User: The target is the UPF0102 protein FBQ74_04135 from Salinimonas.

Target sequence: MSRLAGQQAEDKAESYLLAQGLKTEARNFQTRYGELDIVMRDGQTWVCVEVKARRSSSHGVASEFVTASKYRKLQTCFEQFLLAHGLNPNHTSMRLDVVALDNQNLQWIKNIAG

Starting minibinder: MSLLERIARHIRAGGTPEEAARAVRRLGPEEARELKRLARSDIPDPELRRAVIMARLQYVFNQ

The predicted pose of the binder on its target:
Amino acid sequence: MSRLAGQQAEDKAESYLLAQGLKTEARNFQTRYGELDIVMRDGQTWVCVEVKARRSSSHGVASEFVTASKYRKLQTCFEQFLLAHGLNPNHTSMRLDVVALDNQNLQWIKNIAG
Amino acid sequence: MSLLERIARHIRAGGTPEEAARAVRRLGPEEARELKRLARSDIPDPELRRAVIMARLQYVFNQ
Repeated sequence: MSRLAGQQAEDKAESYLLAQGLKTEARNFQTRYGELDIVMRDGQTWVCVEVKARRSSSHGVASEFVTASKYRKLQTCFEQFLLAHGLNPNHTSMRLDVVALDNQNLQWIKNIAG
Repeated sequence: MSLLERIARHIRAGGTPEEAARAVRRLGPEEARELKRLARSDIPDPELRRAVIMARLQYVFNQ
């Protein structure tokens, strides 16, 4: 697996979401607890977007793309991102989304934790 | 002429965002980085902003 292929998938996801009206706030935000692929705004809601390569046998359910362990790490990292931006996670509208990609298709799965 | 001005010229001439994207699809590395930056920026003119985002979308999906 190549870093360039992963960056290309993230570029496609970001560009698609920009076209849907979201605004990019960050890419590849890292902490010792994990990394956020893309952070975006959907109106006043802060959105962490996890980008996944899609297999032809997948049916697109969010739980098939993000494990419970990965979900907890993403949530911790996302709260750290919000704190770094002067926001209180307890009072900030936030959401976790998945964009699943293959060569011909993109599936945007909104709000996998809510 | 700047990348943004090239896109703006196509829009002012009545071109669609897709036509503007065709005009900029053969970008060198620096222009490609500038297009990425522009797509993330707050461009005041809504039609120009839409054209920039469409140009970036088409560029990325044609890689």

Every structure and binding outcome here comes from computation rather than experiment.

In the first step, does the binder mutation Phe61Trp gain or lose affinity?

Advisor: It gains a great deal of predicted affinity and becomes the template, the best design so far. Phe61, on binder helix 4, rests against target Lys12. Tryptophan keeps that contact, reaches target Leu101 and Leu106, and hydrogen-bonds to the target's Ser15 and Lys12 backbone. Its larger ring and NH donor may both help here.

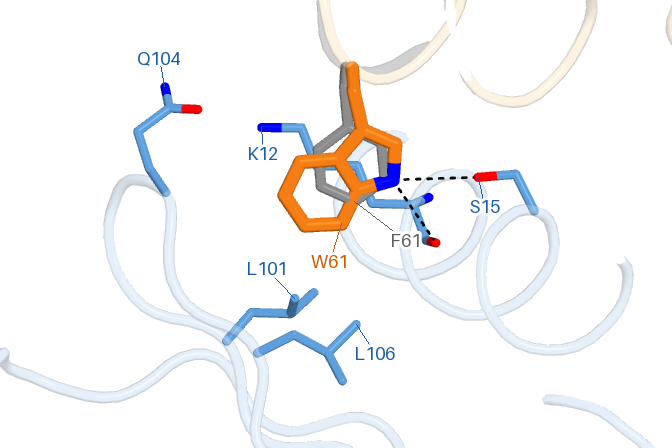
Phe61Trp near target Lys12, Ser15, Leu101 and Leu106, with the old side chain gray, the new one orange and target residues blue. Only one of the repeated predictions is pictured each time, with dashes for its possible hydrogen bonds; some don't hold up in repeat predictions, and the text doesn't count them.

User: I need a binder at least as good as the template. Does Ala39Leu clear that bar?

Advisor: No, it is predicted to fall far short. Ala39, on binder helix 3, only grazes target Leu18, and leucine leaves no reliable binding arrangement. There may be too little room for it.

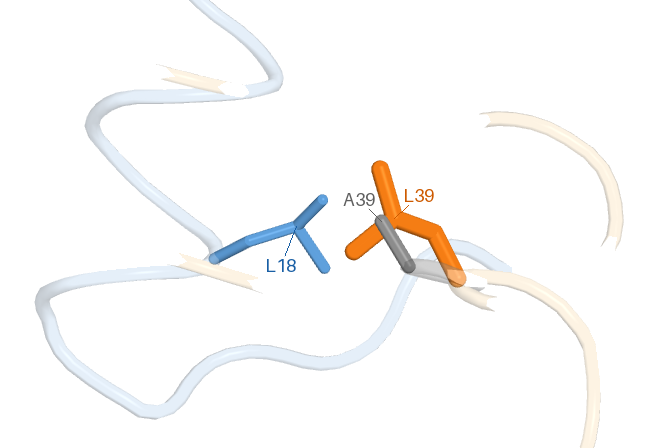
Ala39Leu overlaid on the template's pose, beside target Leu18.

User: What is the expected outcome of Arg40His?

Advisor: Probably much weaker binding. Arg40, on binder helix 3, forms a salt bridge with target Glu14, despite the like charge of target Arg27 nearby. Histidine, shorter and mostly neutral, presumably cannot replace that bridge, and the binder's placement becomes uncertain.

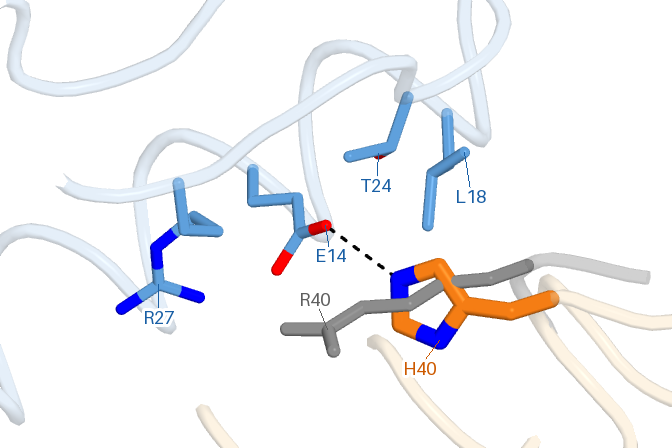
Arg40His near target Glu14, Thr24 and Arg27.

User: Rate Ile53Asp together with Leu57Gly.

Advisor: Very harmful, most likely. On binder helix 4, Ile53 covers target Leu18 and Ala19, while Leu57 lies against target Ser15 and Tyr16. No dependable complex emerges with the pair. Charge on a nonpolar patch, lost packing or a helix loosened by glycine could each be responsible.

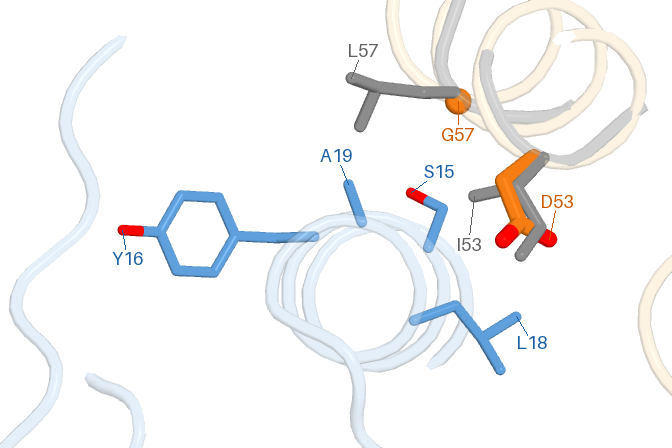
Ile53Asp and Leu57Gly overlaid on the template's pose, with target Ser15, Tyr16, Leu18 and Ala19.

User: Does Val60Arg improve on the template?

Advisor: No, predicted binding declines sharply. Val60, on binder helix 4, nestles against target Asp11, Lys12 and Ser15. Arginine could in principle pair with that aspartate, but the variant has no convincing fit, perhaps because it puts bulk and positive charge beside the lysine.

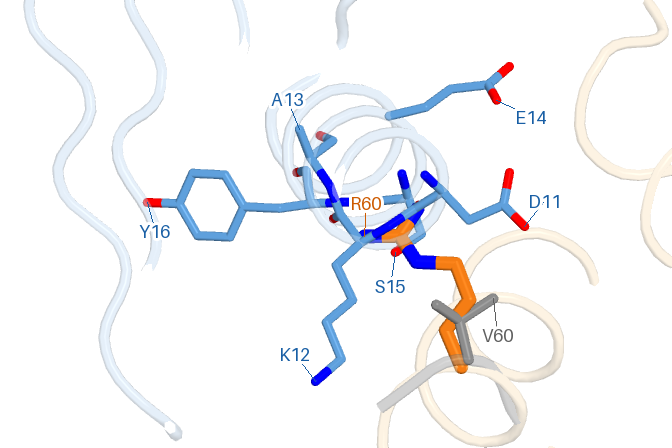
Val60Arg overlaid on the template's pose, near target Asp11, Lys12 and Ser15.

User: Does combining Arg33Glu and Leu57Met gain or lose affinity?

Advisor: It gains predicted affinity, and both mutations join the template. Position 33, on binder helix 3, has no lasting target contact before or after. Met57 meets target Ser15 and Tyr16 as leucine does, while binder Val60 loses touch with that serine. Flexible methionine may fit better, but the contacts do not establish which mutation helps.

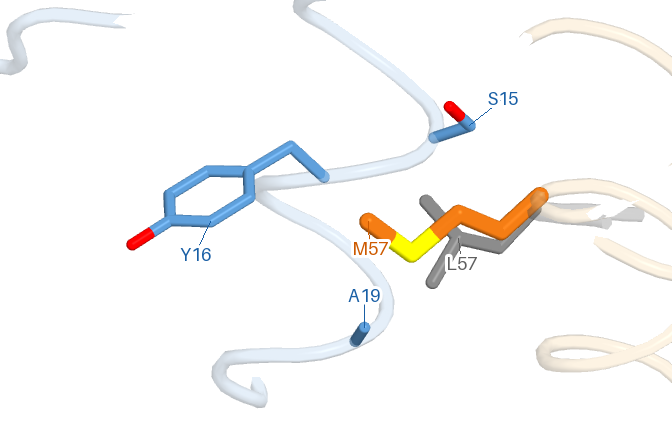
Leu57Met beside target Ser15, Tyr16 and Ala19.

User: Does Asp42Ile with Trp61Ile at least match this template?

Advisor: No, it is expected to fall far short. Asp42, in a binder loop, forms a salt bridge with target Lys23, and Trp61 supplies packing and hydrogen bonds around target Lys12. The isoleucines offer neither the charge nor the ring, and the binder finds no clear placement. Their effects cannot be separated.

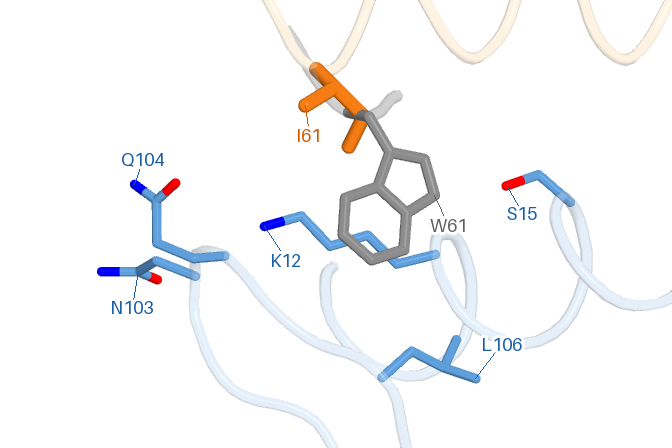
Trp61Ile overlaid on the template's pose, near target Lys12, Ser15 and Leu106.

User: What should I expect from Arg40Glu?

Advisor: Probably greatly diminished binding, with no trustworthy complex. Glutamate might suit target Arg27, but it would turn the attraction to target Glu14 into repulsion, which appears to matter more.

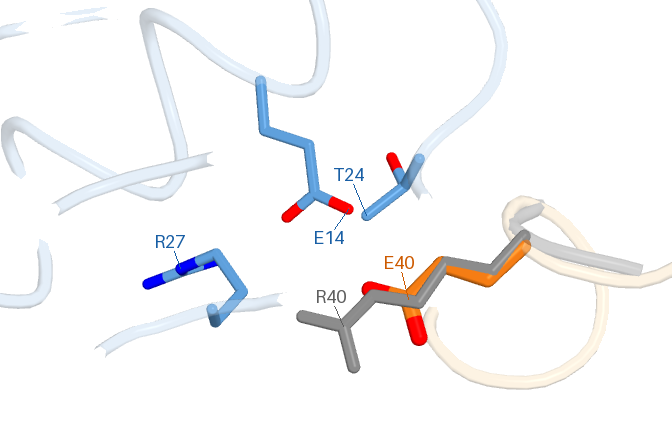
Arg40Glu overlaid on the template's pose, near target Glu14 and Arg27.

User: How would you rate Trp61Glu?

Advisor: Very harmful, most likely. Glutamate only brushes target Lys12, giving up tryptophan's hydrogen bonds and its contact with target Leu106. An opposite charge near the lysine seems a poor substitute for a broad ring.

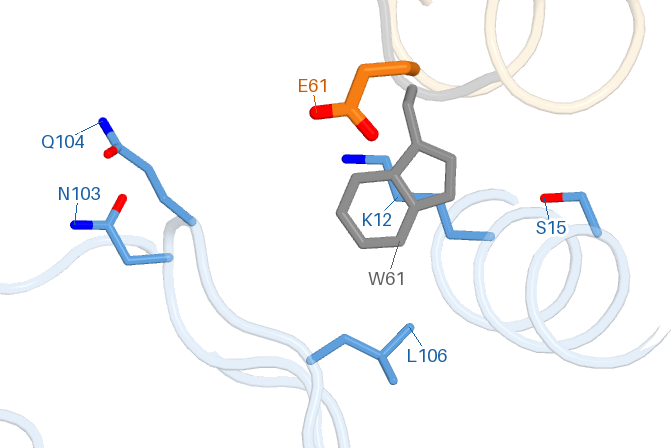
Trp61Glu near target Lys12, Ser15 and Leu106.

User: Does Arg40His improve binding on the current template?

Advisor: No, predicted binding again drops steeply. This time histidine is placed against target Glu14 and Thr24, with a hydrogen bond to the glutamate. That apparently cannot make up for the lost salt bridge.

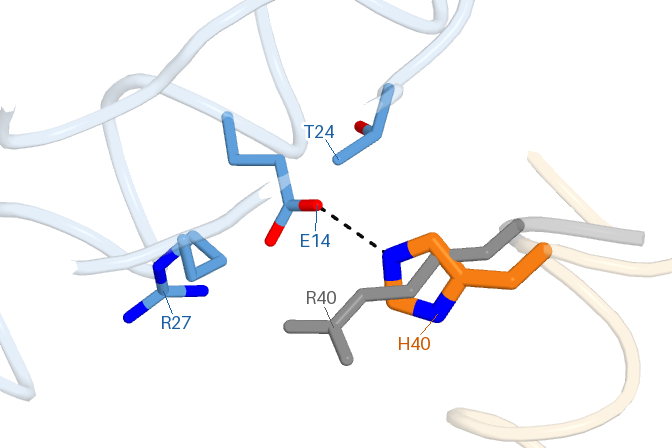
Arg40His beside target Glu14, Thr24 and Arg27.

User: Does reverting with Trp61Phe gain or lose affinity?

Advisor: Neither; predicted affinity is about the same, and the template keeps Trp61. Phenylalanine retains the packing against target Lys12 but not the hydrogen bonds or the contact with target Leu106. An aromatic ring seems sufficient now that the binder carries Glu33 and Met57. The contacts do not explain the contrast with the first step.

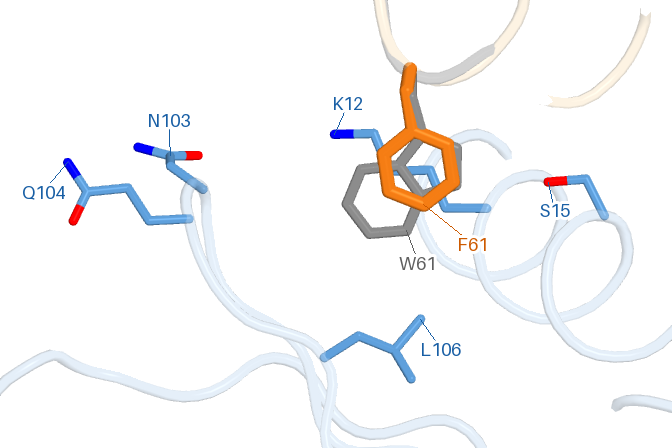
Trp61Phe near target Lys12, Ser15 and Leu106.

User: Is Val60Glu at least as good as the template?

Advisor: No, it falls short in the prediction. Glutamate hydrogen-bonds to target Ser15 but loses valine's contact with target Lys12 and sits near the like charge of target Asp11. Binder Lys36 replaces binder Arg56 in pairing with that aspartate, the arginine pairs with target Glu14, and binder Trp61 loses its hydrogen bonds. Repulsion may drive this reshuffling.

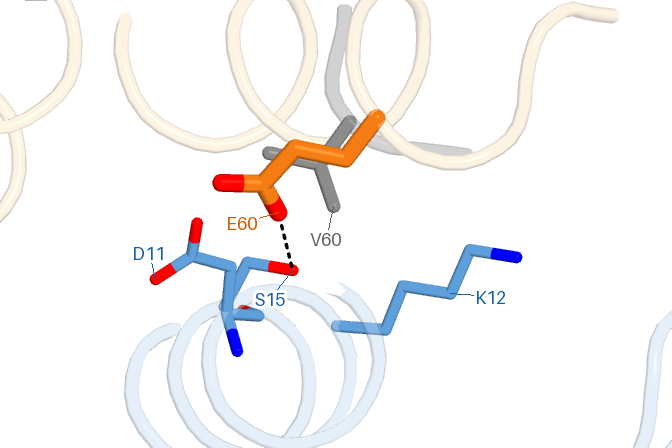
Val60Glu beside target Asp11, Lys12 and Ser15.

User: What is the likely outcome of Arg40Lys?

Advisor: Probably diminished binding, though less severely than with histidine. Lysine preserves the salt bridge to target Glu14 and adds contact with target Thr24. Charge therefore seems only part of the requirement, and arginine's reach or flat guanidinium group may matter too.

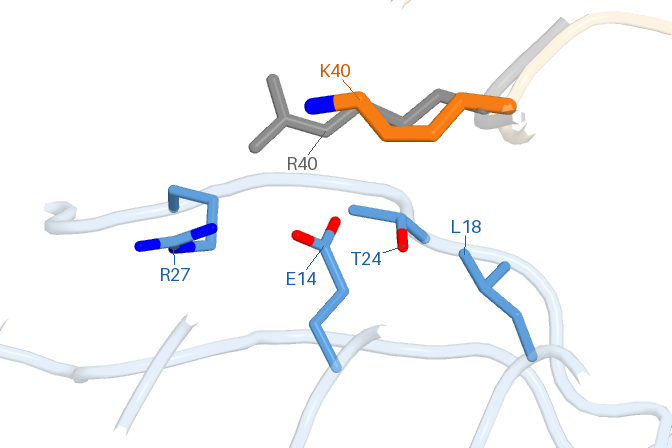
Arg40Lys near target Glu14, Thr24 and Arg27.

User: Rate Ala39Gly for its effect on binding.

Advisor: Very harmful, most likely. Both residues only skim target Leu18, although target Asp11 switches its salt bridge from binder Arg56 to binder Lys36. These contacts hardly explain so large a loss; glycine may destabilize helix 3.

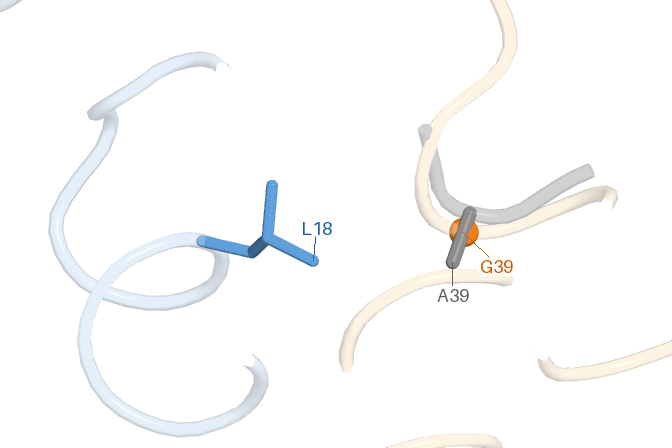
Ala39Gly beside target Leu18.

User: Compared with the template, does Ile53Thr bind better?

Advisor: Yes, predicted binding improves, and Thr53 enters the template. Like isoleucine, it sits against target Leu18 and Ala19. Binder Val60 regains contact with target Ser15, while binder Trp61 loses its hydrogen bond to that serine and binder Arg56 its bridge to target Asp11. The smaller branched side chain may let the helix settle better, though the contacts give no clear reason.

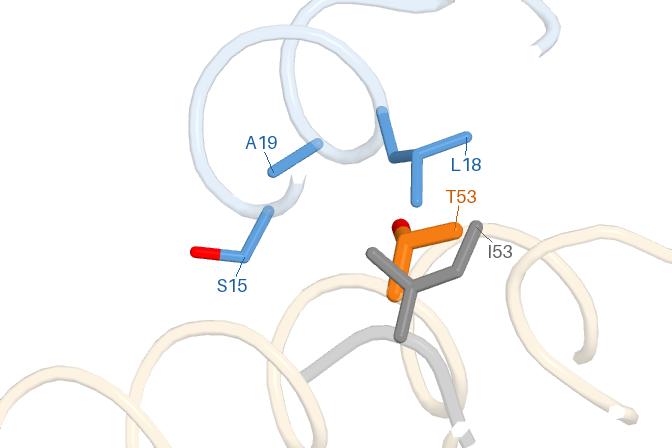
Ile53Thr near target Ser15, Leu18 and Ala19.

User: Does Ala39Leu clear the bar on this template?

Advisor: No, it again falls far short in the prediction. Alanine's light touch on target Leu18 gives way to an unresolved complex, suggesting that leucine is still too bulky.

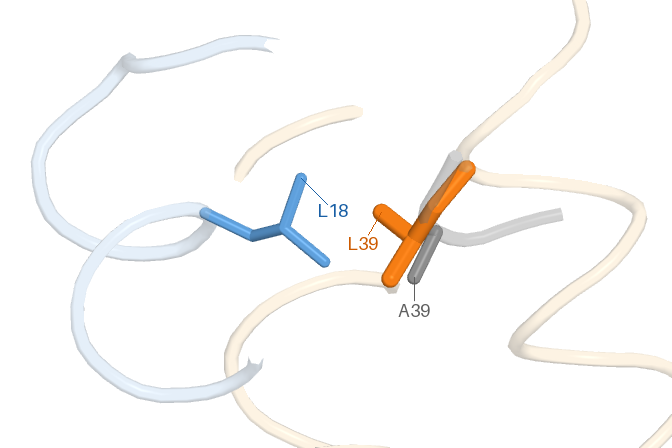
Ala39Leu overlaid on the template's pose, next to target Leu18.

User: What outcome is expected for Arg40Ala?

Advisor: Probably much weaker binding. Alanine loses the bridge to target Glu14 and makes no consistent target contact. Any relief from repulsion by target Arg27 seems too small to compensate.

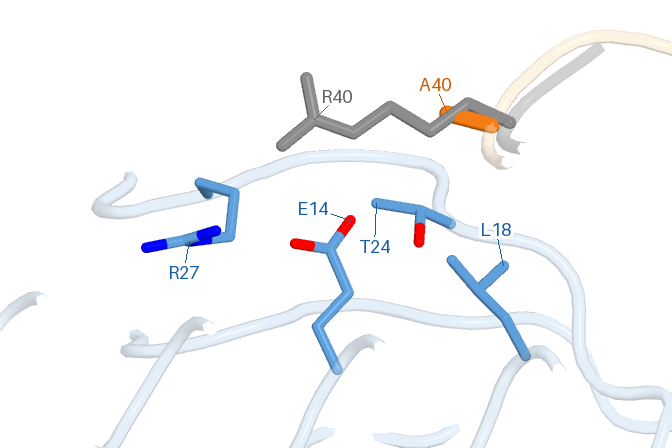
Arg40Ala near target Glu14, Thr24 and Arg27.

User: How does Thr53Trp rate?

Advisor: Very harmful, most likely. Threonine fits against target Leu18 and Ala19, whereas the tryptophan variant cannot be placed reliably. Its large ring may push the surfaces apart.

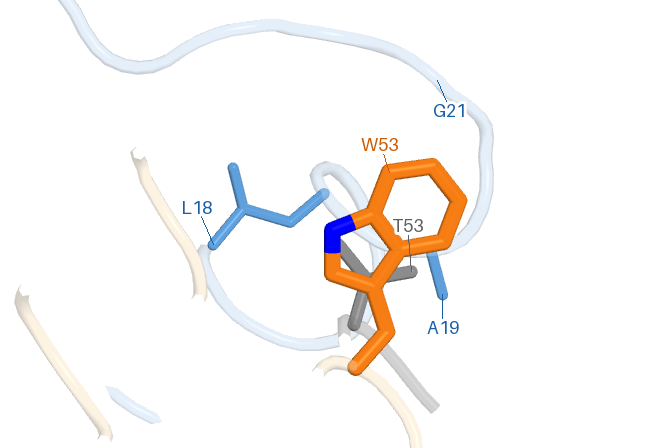
Thr53Trp overlaid on the template's pose, near target Leu18, Ala19 and Gly21.

User: Which design is best overall, and what does this target want from a binder?

Advisor: The best carries Arg33Glu, Ile53Thr, Leu57Met and Phe61Trp. It is predicted to bind far better than the starting design, with a confidently modelled interface.

Final sequence: MSLLERIARHIRAGGTPEEAARAVRRLGPEEAEELKRLARSDIPDPELRRAVTMARMQYVWNQ

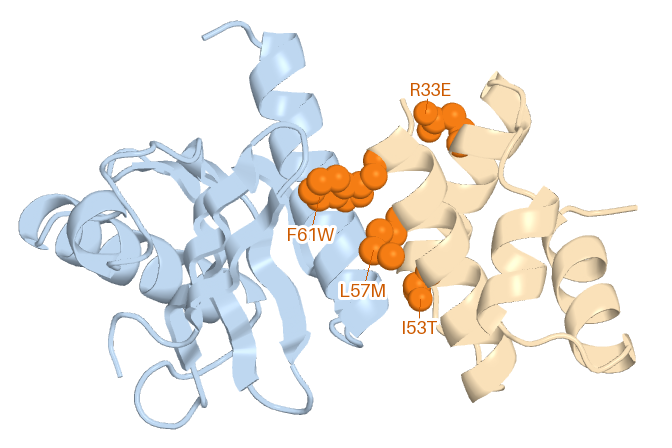
The final complex, with the target pale blue, the binder pale orange and side chains that differ from the start as orange spheres.

The predictions favor binder helix 4 lying along the target helix that bears Asp11 through Ala19. On the binder, that means compact threonine at 53 against target Leu18 and Ala19, valine at 60 against target Asp11, Lys12 and Ser15, and an aromatic ring at 61 over target Lys12. Tryptophan is the safer ring, though phenylalanine matches it in one background. Binder Met57 covers target Ser15, Tyr16 and Ala19, but its predicted benefit is seen only together with Arg33Glu.

Elsewhere on the binder, the predictions favor alanine at 39 and arginine at 40, paired with target Glu14. Binder Asp42 pairs with target Lys23, although its contribution is never isolated. They argue against replacing Arg40, even with lysine, and against leucine or glycine at 39, a bulky ring at 53, either charge at 60 and glutamate at 61. The pairs Ile53Asp with Leu57Gly and Asp42Ile with Trp61Ile are also disfavored.